# Side-chain changes in a minibinder against nuclear transport factor 2

The target is nuclear transport factor 2 from Gastropoda.

Target sequence: MNPNFDTIGKQFVEQYYSVFDQKEIRGQVAIMYHPTDALLTFEGQQFQGVDAIAEKMKTIPLDNMMRQITTIDCQPTMDGGVLVNVIGQLKNSAENDKPLGFSQTFVLKPANNSFFIFHDIFRLVIHNM

Starting binder sequence: MFSMFALARFKDLKLAKAFFKWYFANNDVEFESDEDFLNKAKEELKKEGFKEEDIKELLEKVQ

Every structure and outcome here reflects how a prediction model sees the interface, and none is a laboratory measurement.

## Mutant 1

The starting binder, the first parent, receives alanine in place of Tyr23. This helix 2 tyrosine hydrogen-bonds to the target backbone at Ala111 and Asn112 and rests against Asn112 and Phe116. The change is predicted to be strongly deleterious. The model finds no reliable binding mode, suggesting that this parent depends on the ring or its hydroxyl.

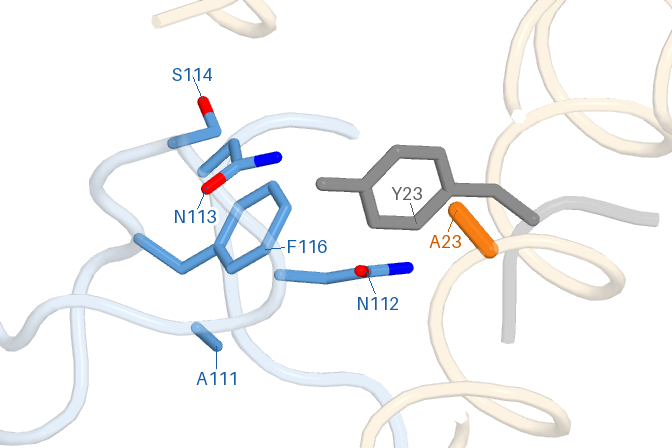
Alanine (orange) in place of Tyr23 (gray), with target residues including Ala111, Asn112 and Phe116 (blue). Throughout, dashed lines are the polar contacts of just the one model drawn; the text follows the consensus of the predictions, so the two can differ.

## Mutant 2

Valine stands in place of Phe20, a helix 2 residue touching target Ile31, Pro35, Val50 and Phe116. By the model, the mutant is far less likely to bind. Its placement is uncertain; in this setting, valine may cover too little of the nonpolar patch.

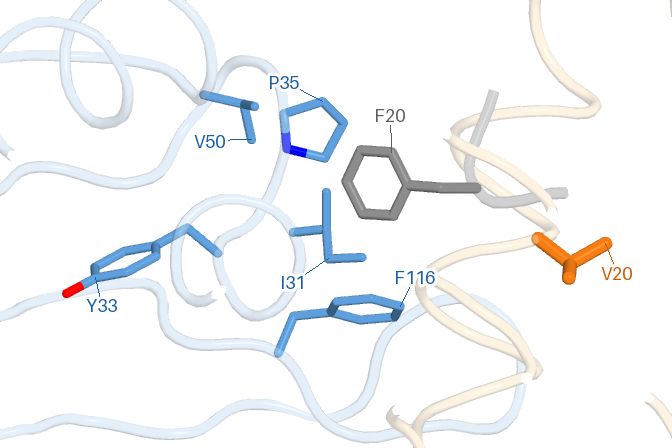
Valine in place of Phe20, overlaid on the parent's pose near target Ile31 and Pro35.

## Mutant 3

Proline goes in place of Leu13, which meets target Gln28 from helix 2. The change is predicted to be beneficial, and this mutant becomes the parent. Proline keeps that contact, while binder Leu7 leaves target Ile31. These contacts do not explain the gain, though proline may usefully stiffen the local backbone.

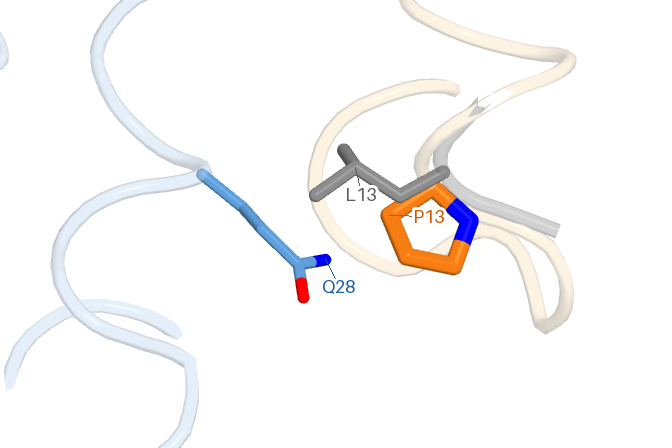
Proline in place of Leu13, beside target Gln28.

## Mutant 4

This mutant has asparagine in place of Ser3, a loop residue that only grazes target Ser114. The model finds binding more likely, making this the new parent. Asn3 brushes target Gln15 and Ser114, binder Leu7 regains target Ile31, and binder Phe20 loses target Phe116. The longer polar side chain may suit Gln15, but the contact is marginal.

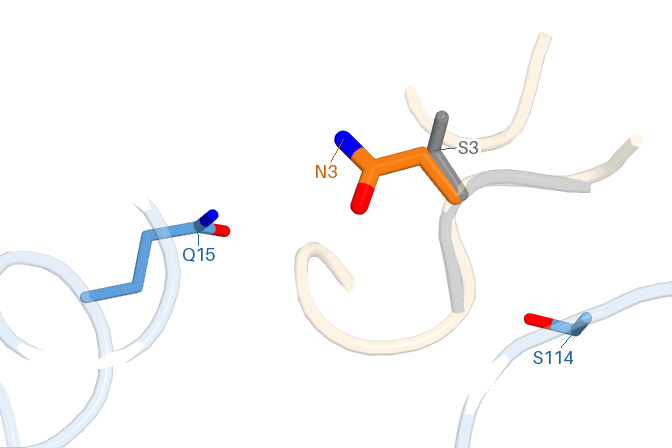
Asparagine in place of Ser3, near target Gln15 and Ser114.

## Mutant 5

Alanine in place of Tyr23 recurs, now alongside Pro13 and Asn3. Here the tyrosine touches target Asn112 and Phe116 and hydrogen-bonds to the former's backbone. The predicted effect is strongly deleterious. No dependable pose emerges, so this parent also appears to rely on the tyrosine.

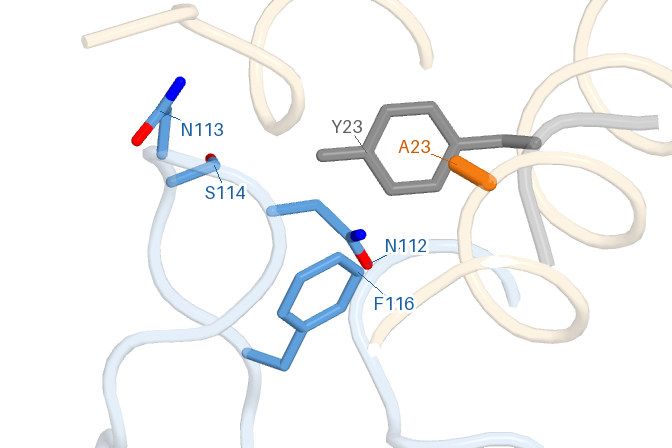
Alanine in place of Tyr23, near target Asn112 and Phe116.

## Mutant 6

Three changes come together: leucine in place of Phe2, tryptophan in place of Phe5 and histidine in place of Arg9. Phe2 lies along target Asn113 and Ser114, and Arg9 touches target Val19. Phe5, in helix 1, sits in a pocket of target Phe12, Met32, Leu108, Phe115 and Phe116.

The combination is predicted to be deleterious. Leu2 preserves the backbone hydrogen bonds, Trp5 trades target Phe116 for Gln15 and bonds to the Phe115 backbone, and His9 bonds to target Ser18. The larger indole may fit less well despite its added bond, but no change can be singled out.

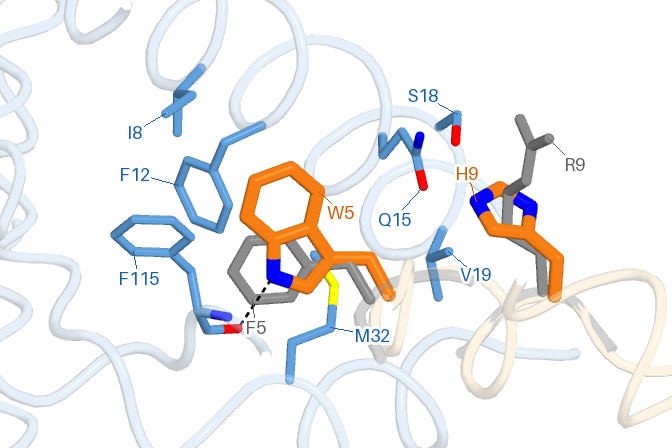
Tryptophan in place of Phe5 and histidine in place of Arg9, near target Phe12, Ser18 and Phe115.

## Mutant 7

The current parent receives valine in place of Phe20, whose ring touches target Ile31, Pro35 and Val50. Binding is less likely, by the model. Valine retains only Ile31, and binder Met4 loses its backbone hydrogen bond to target Ser114. Reduced coverage may unsettle the binder in this context.

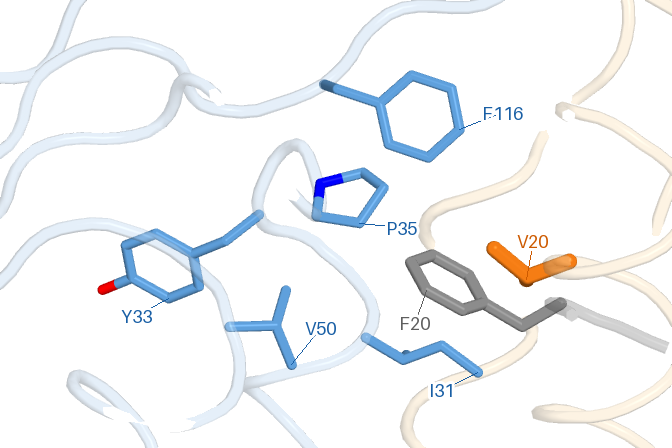
Valine in place of Phe20, near target Ile31, Pro35 and Val50.

## Mutant 8

Isoleucine goes in place of both Phe5 and Ala8, with leucine in place of Asn27. Phe5 fills the nonpolar pocket, Ala8 touches target Met32 and bonds through its backbone to target Gln28, and Asn27 meets target Asn112. Together they are predicted to be strongly deleterious. The model cannot place the binder reliably, leaving each change's share unknown.

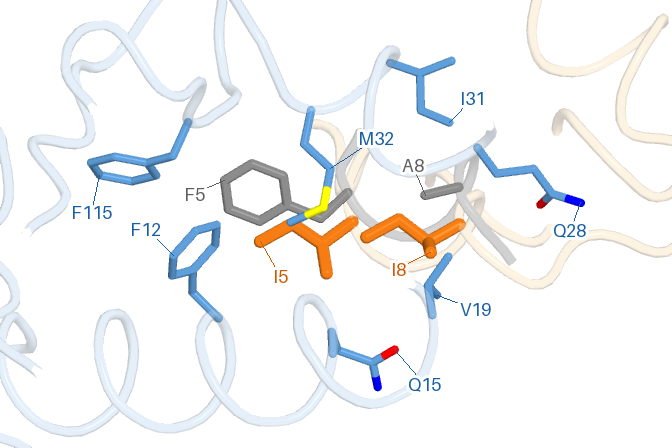
Isoleucine in place of Phe5 and Ala8, near target Phe12, Gln28 and Met32.

## Mutant 9

Isoleucine in place of Ala8 now appears alone, where helix 1 meets target Gln28 and Met32. The model rates this mutant far less likely to bind and gives it no settled orientation. A branched side chain probably crowds this close approach, which could suffice to explain mutant 8.

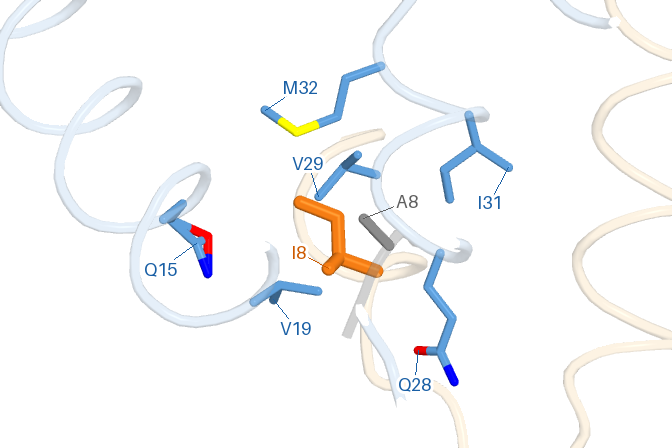
Isoleucine in place of Ala8, near target Val19, Gln28 and Met32.

## Mutant 10

Lysine stands in place of both Asn3 and Phe20, with glutamate in place of Asn27. On the target, these positions respectively graze Gln15 and Ser114, cover the Ile31 patch and touch Asn112. The set is predicted to be deleterious.

Lys3 holds no lasting contact, and Glu27 only skims target Asn112. Lys20 keeps target Ile31 and bonds to the backbone of Ala30, Ile31 and Tyr33, but gives up Pro35 and Val50. Those bonds may not repay the cost of desolvating a charge, although the changes are not separated.

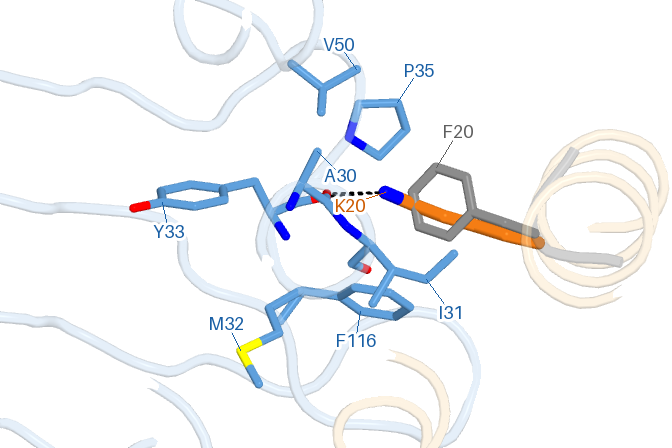
Lysine in place of Phe20, near target Ala30, Ile31 and Tyr33.

## Mutant 11

Leucine goes in place of Lys61, a helix 4 residue without a persistent target partner. The prediction is neutral, and the parent stays. Leucine does not engage the target either, which probably explains the indifference.

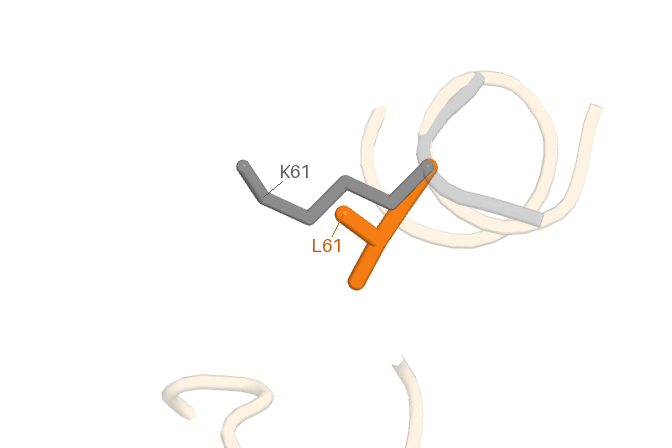
Leucine in place of Lys61, with no target residue nearby.

## Mutant 12

This mutant carries tyrosine in place of both Ala8 and Asn27, and methionine in place of Phe24. Ala8 adjoins target Gln28 and Met32, Asn27 touches target Asn112, and Phe24 spans target His34, Pro35, Asn112 and Phe116. Binding becomes far less likely, by the model, and the pose is unresolved. Crowding at binder position 8 is plausible, though the other changes may contribute.

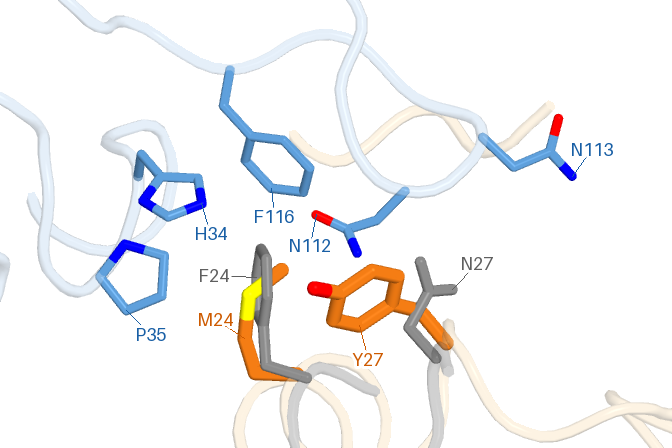
Methionine in place of Phe24 and tyrosine in place of Asn27, overlaid on the parent's pose near target Pro35 and Asn112.

## Mutant 13

Tyrosine stands in place of Met4, which lies against target Ser114 and Phe116 and bonds to Ser114 through its backbone. The change is predicted to be strongly deleterious. No trustworthy complex results; a rigid ring may not fit where flexible methionine does.

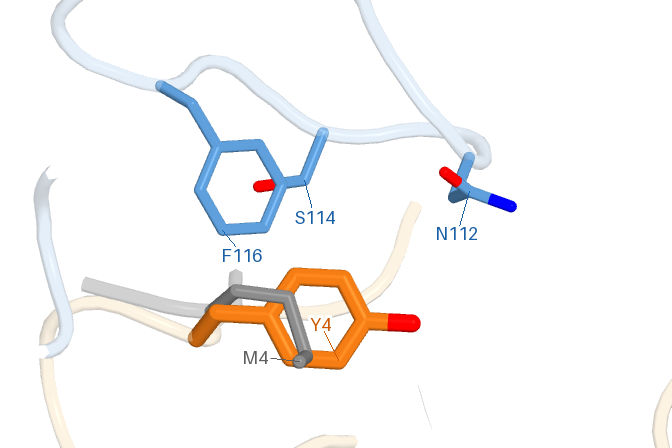
Tyrosine in place of Met4, near target Ser114 and Phe116.

## Mutant 14

Histidine goes in place of Phe2, which rests on target Asn113 and makes backbone hydrogen bonds to Asn113 and Ser114. By the model, this mutant is far less likely to bind. The backbone bonds survive, but target Asn113 loses both the packing and its hydrogen bond with binder Asp34. The more polar ring apparently supports this loop poorly.

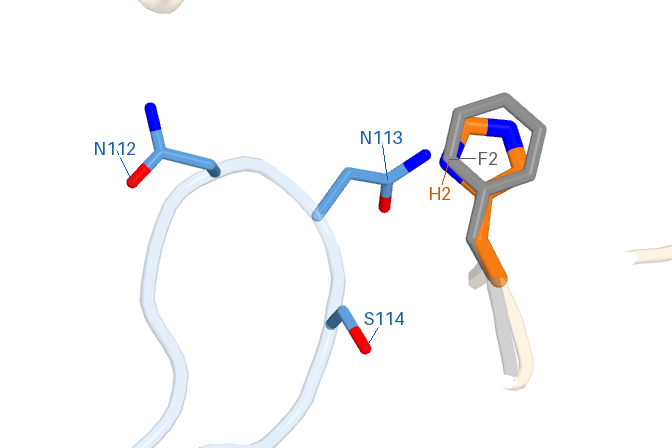
Histidine in place of Phe2, near target Asn113 and Ser114.

## Mutant 15

The changes are isoleucine in place of Phe2, tyrosine in place of Leu7 and leucine in place of Phe20. Phe2 lines target Asn113 and Ser114, while the other two share target Ile31. Their joint effect is predicted to be strongly deleterious. Packing may suffer at both sites, but without a reliable pose the cause remains open.

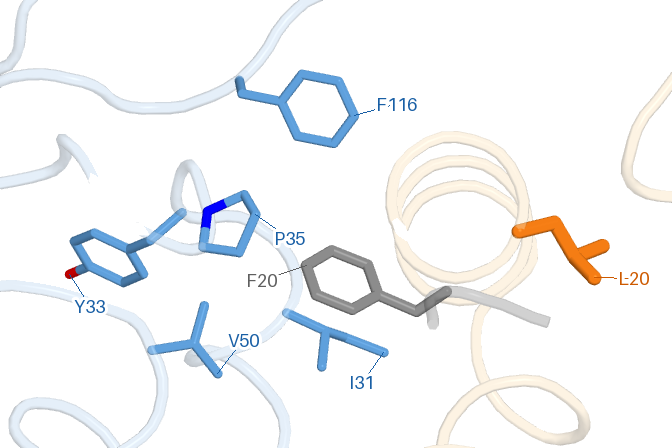
Leucine in place of Phe20, overlaid on the parent's pose near target Ile31 and Pro35.

## Mutant 16

Serine in place of Met1 joins phenylalanine in place of Met4 and isoleucine in place of Asn27. Between them, the old residues touch the target from Asn112 through Phe116. The model judges binding far less likely and leaves the arrangement uncertain. A ring at binder position 4 echoes mutant 13, though it is not isolated here.

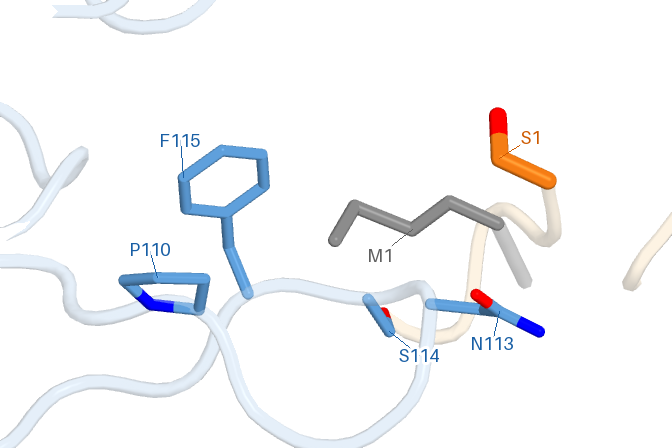
Serine in place of Met1, near target Asn113, Ser114 and Phe115.

## Mutant 17

Valine stands in place of Phe24, which bridges from target His34 and Pro35 to Asn112 and Phe116. The predicted effect is strongly deleterious, with no well-defined pose. Valine is probably too short to span these segments, and it is also a poorer helix former.

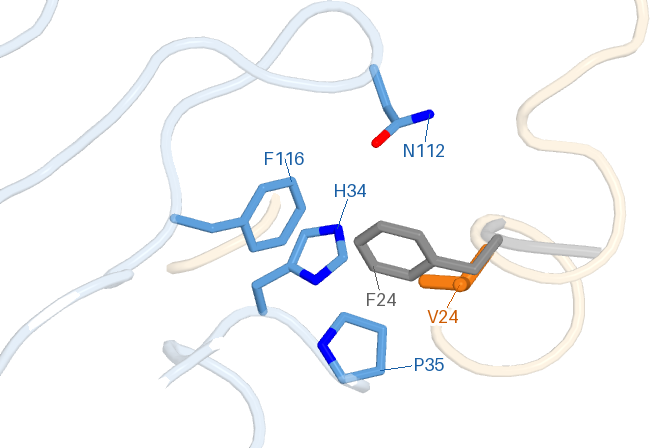
Valine in place of Phe24, overlaid on the parent's pose near target His34, Pro35 and Phe116.

## Mutant 18

This mutant combines valine in place of Phe20, alanine in place of Tyr23 and glutamate in place of Asn27. Phe20 covers target Ile31, Pro35 and Val50, Tyr23 touches target Asn112 and Phe116, and Asn27 also meets Asn112. The combination is predicted to be beneficial and becomes the parent.

Val20 touches target Ile31 and Phe116, while Ala23 contacts target Asn112 and Glu27 grazes it. Binder Asn3 now hydrogen-bonds to target Gln15, and binder Ala8 and Phe24 reach target Val19 and Ala111, respectively. Val20 and Ala23 are each predicted to harm the same parent alone, so the effects are not additive. Removing both rings may let the binder settle differently, but a role for Glu27 cannot be excluded.

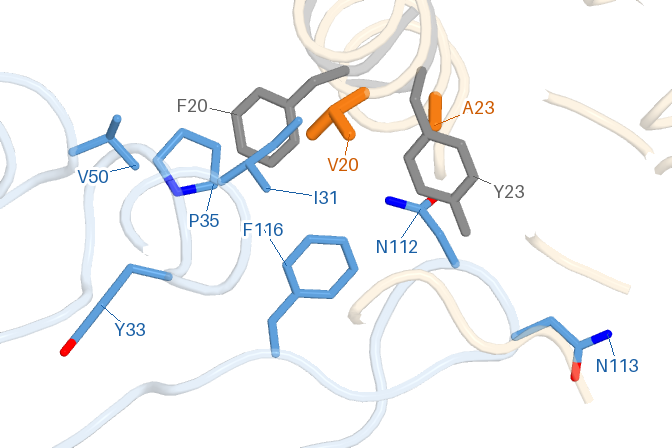
Valine in place of Phe20 and alanine in place of Tyr23, near target Ile31, Asn112 and Phe116.

## Mutant 19

Lysine goes in place of Asn3, the hydrogen-bonding partner of target Gln15. The mutant is less likely to bind, by the model. Lysine finds no stable partner, and binder Leu7 loses target Ile31, although binder Pro13 regains target Gln28. The short amide probably suits Gln15 better than a long, mobile cation does.

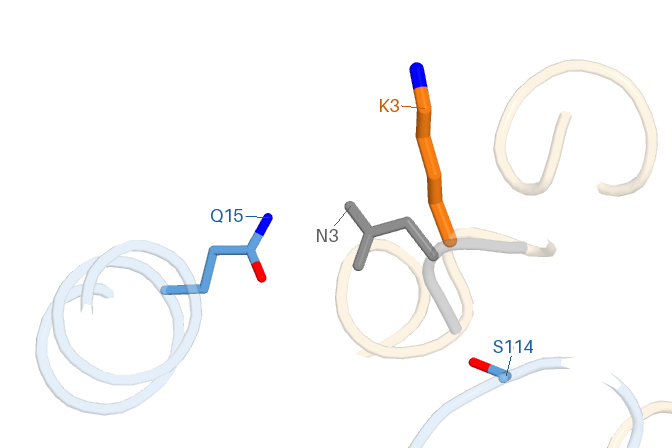
Lysine in place of Asn3, near target Gln15 and Ser114.

## What the target asks of a binder

The best design is mutant 18, which carries Asn3, Pro13, Val20, Ala23 and Glu27. Its interface is confidently modelled, and it is predicted to be far more likely to bind than the start.

Final binder sequence: MFNMFALARFKDPKLAKAFVKWAFANEDVEFESDEDFLNKAKEELKKEGFKEEDIKELLEKVQ

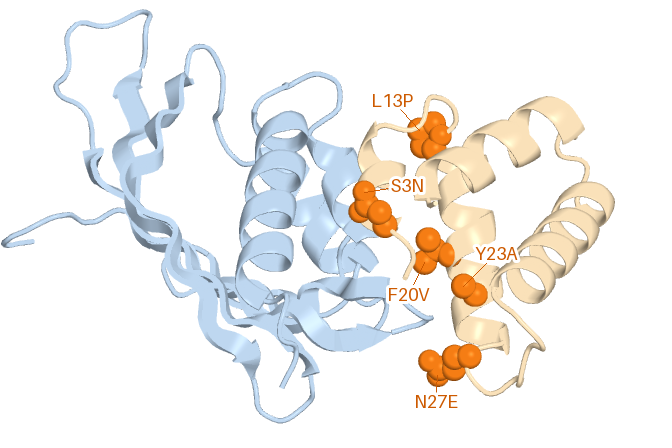
The final complex, with the target pale blue, the binder pale orange and side chains that differ from the start as orange spheres.

The predictions favor a binder whose N-terminal backbone hydrogen-bonds to target Asn113 and Ser114, supported by binder Met1, Phe2 and Asp34. They prefer asparagine at position 3, facing target Gln15, and flexible methionine at 4. In helix 1, Phe5 occupies the nonpolar pocket, though it is never changed alone, and small Ala8 fits against target Met32. In helix 2, they favor proline at 13 and a broad ring at 24, spanning target Pro35 and Phe116.

The changes to avoid, by the model, are histidine at binder position 2, lysine at 3, rings at 4, bulk at 8 and a short side chain at 24. Positions 20 and 23 are best judged together: shrinking either alone is disfavored, whereas valine and alanine jointly are favored in the company of Glu27.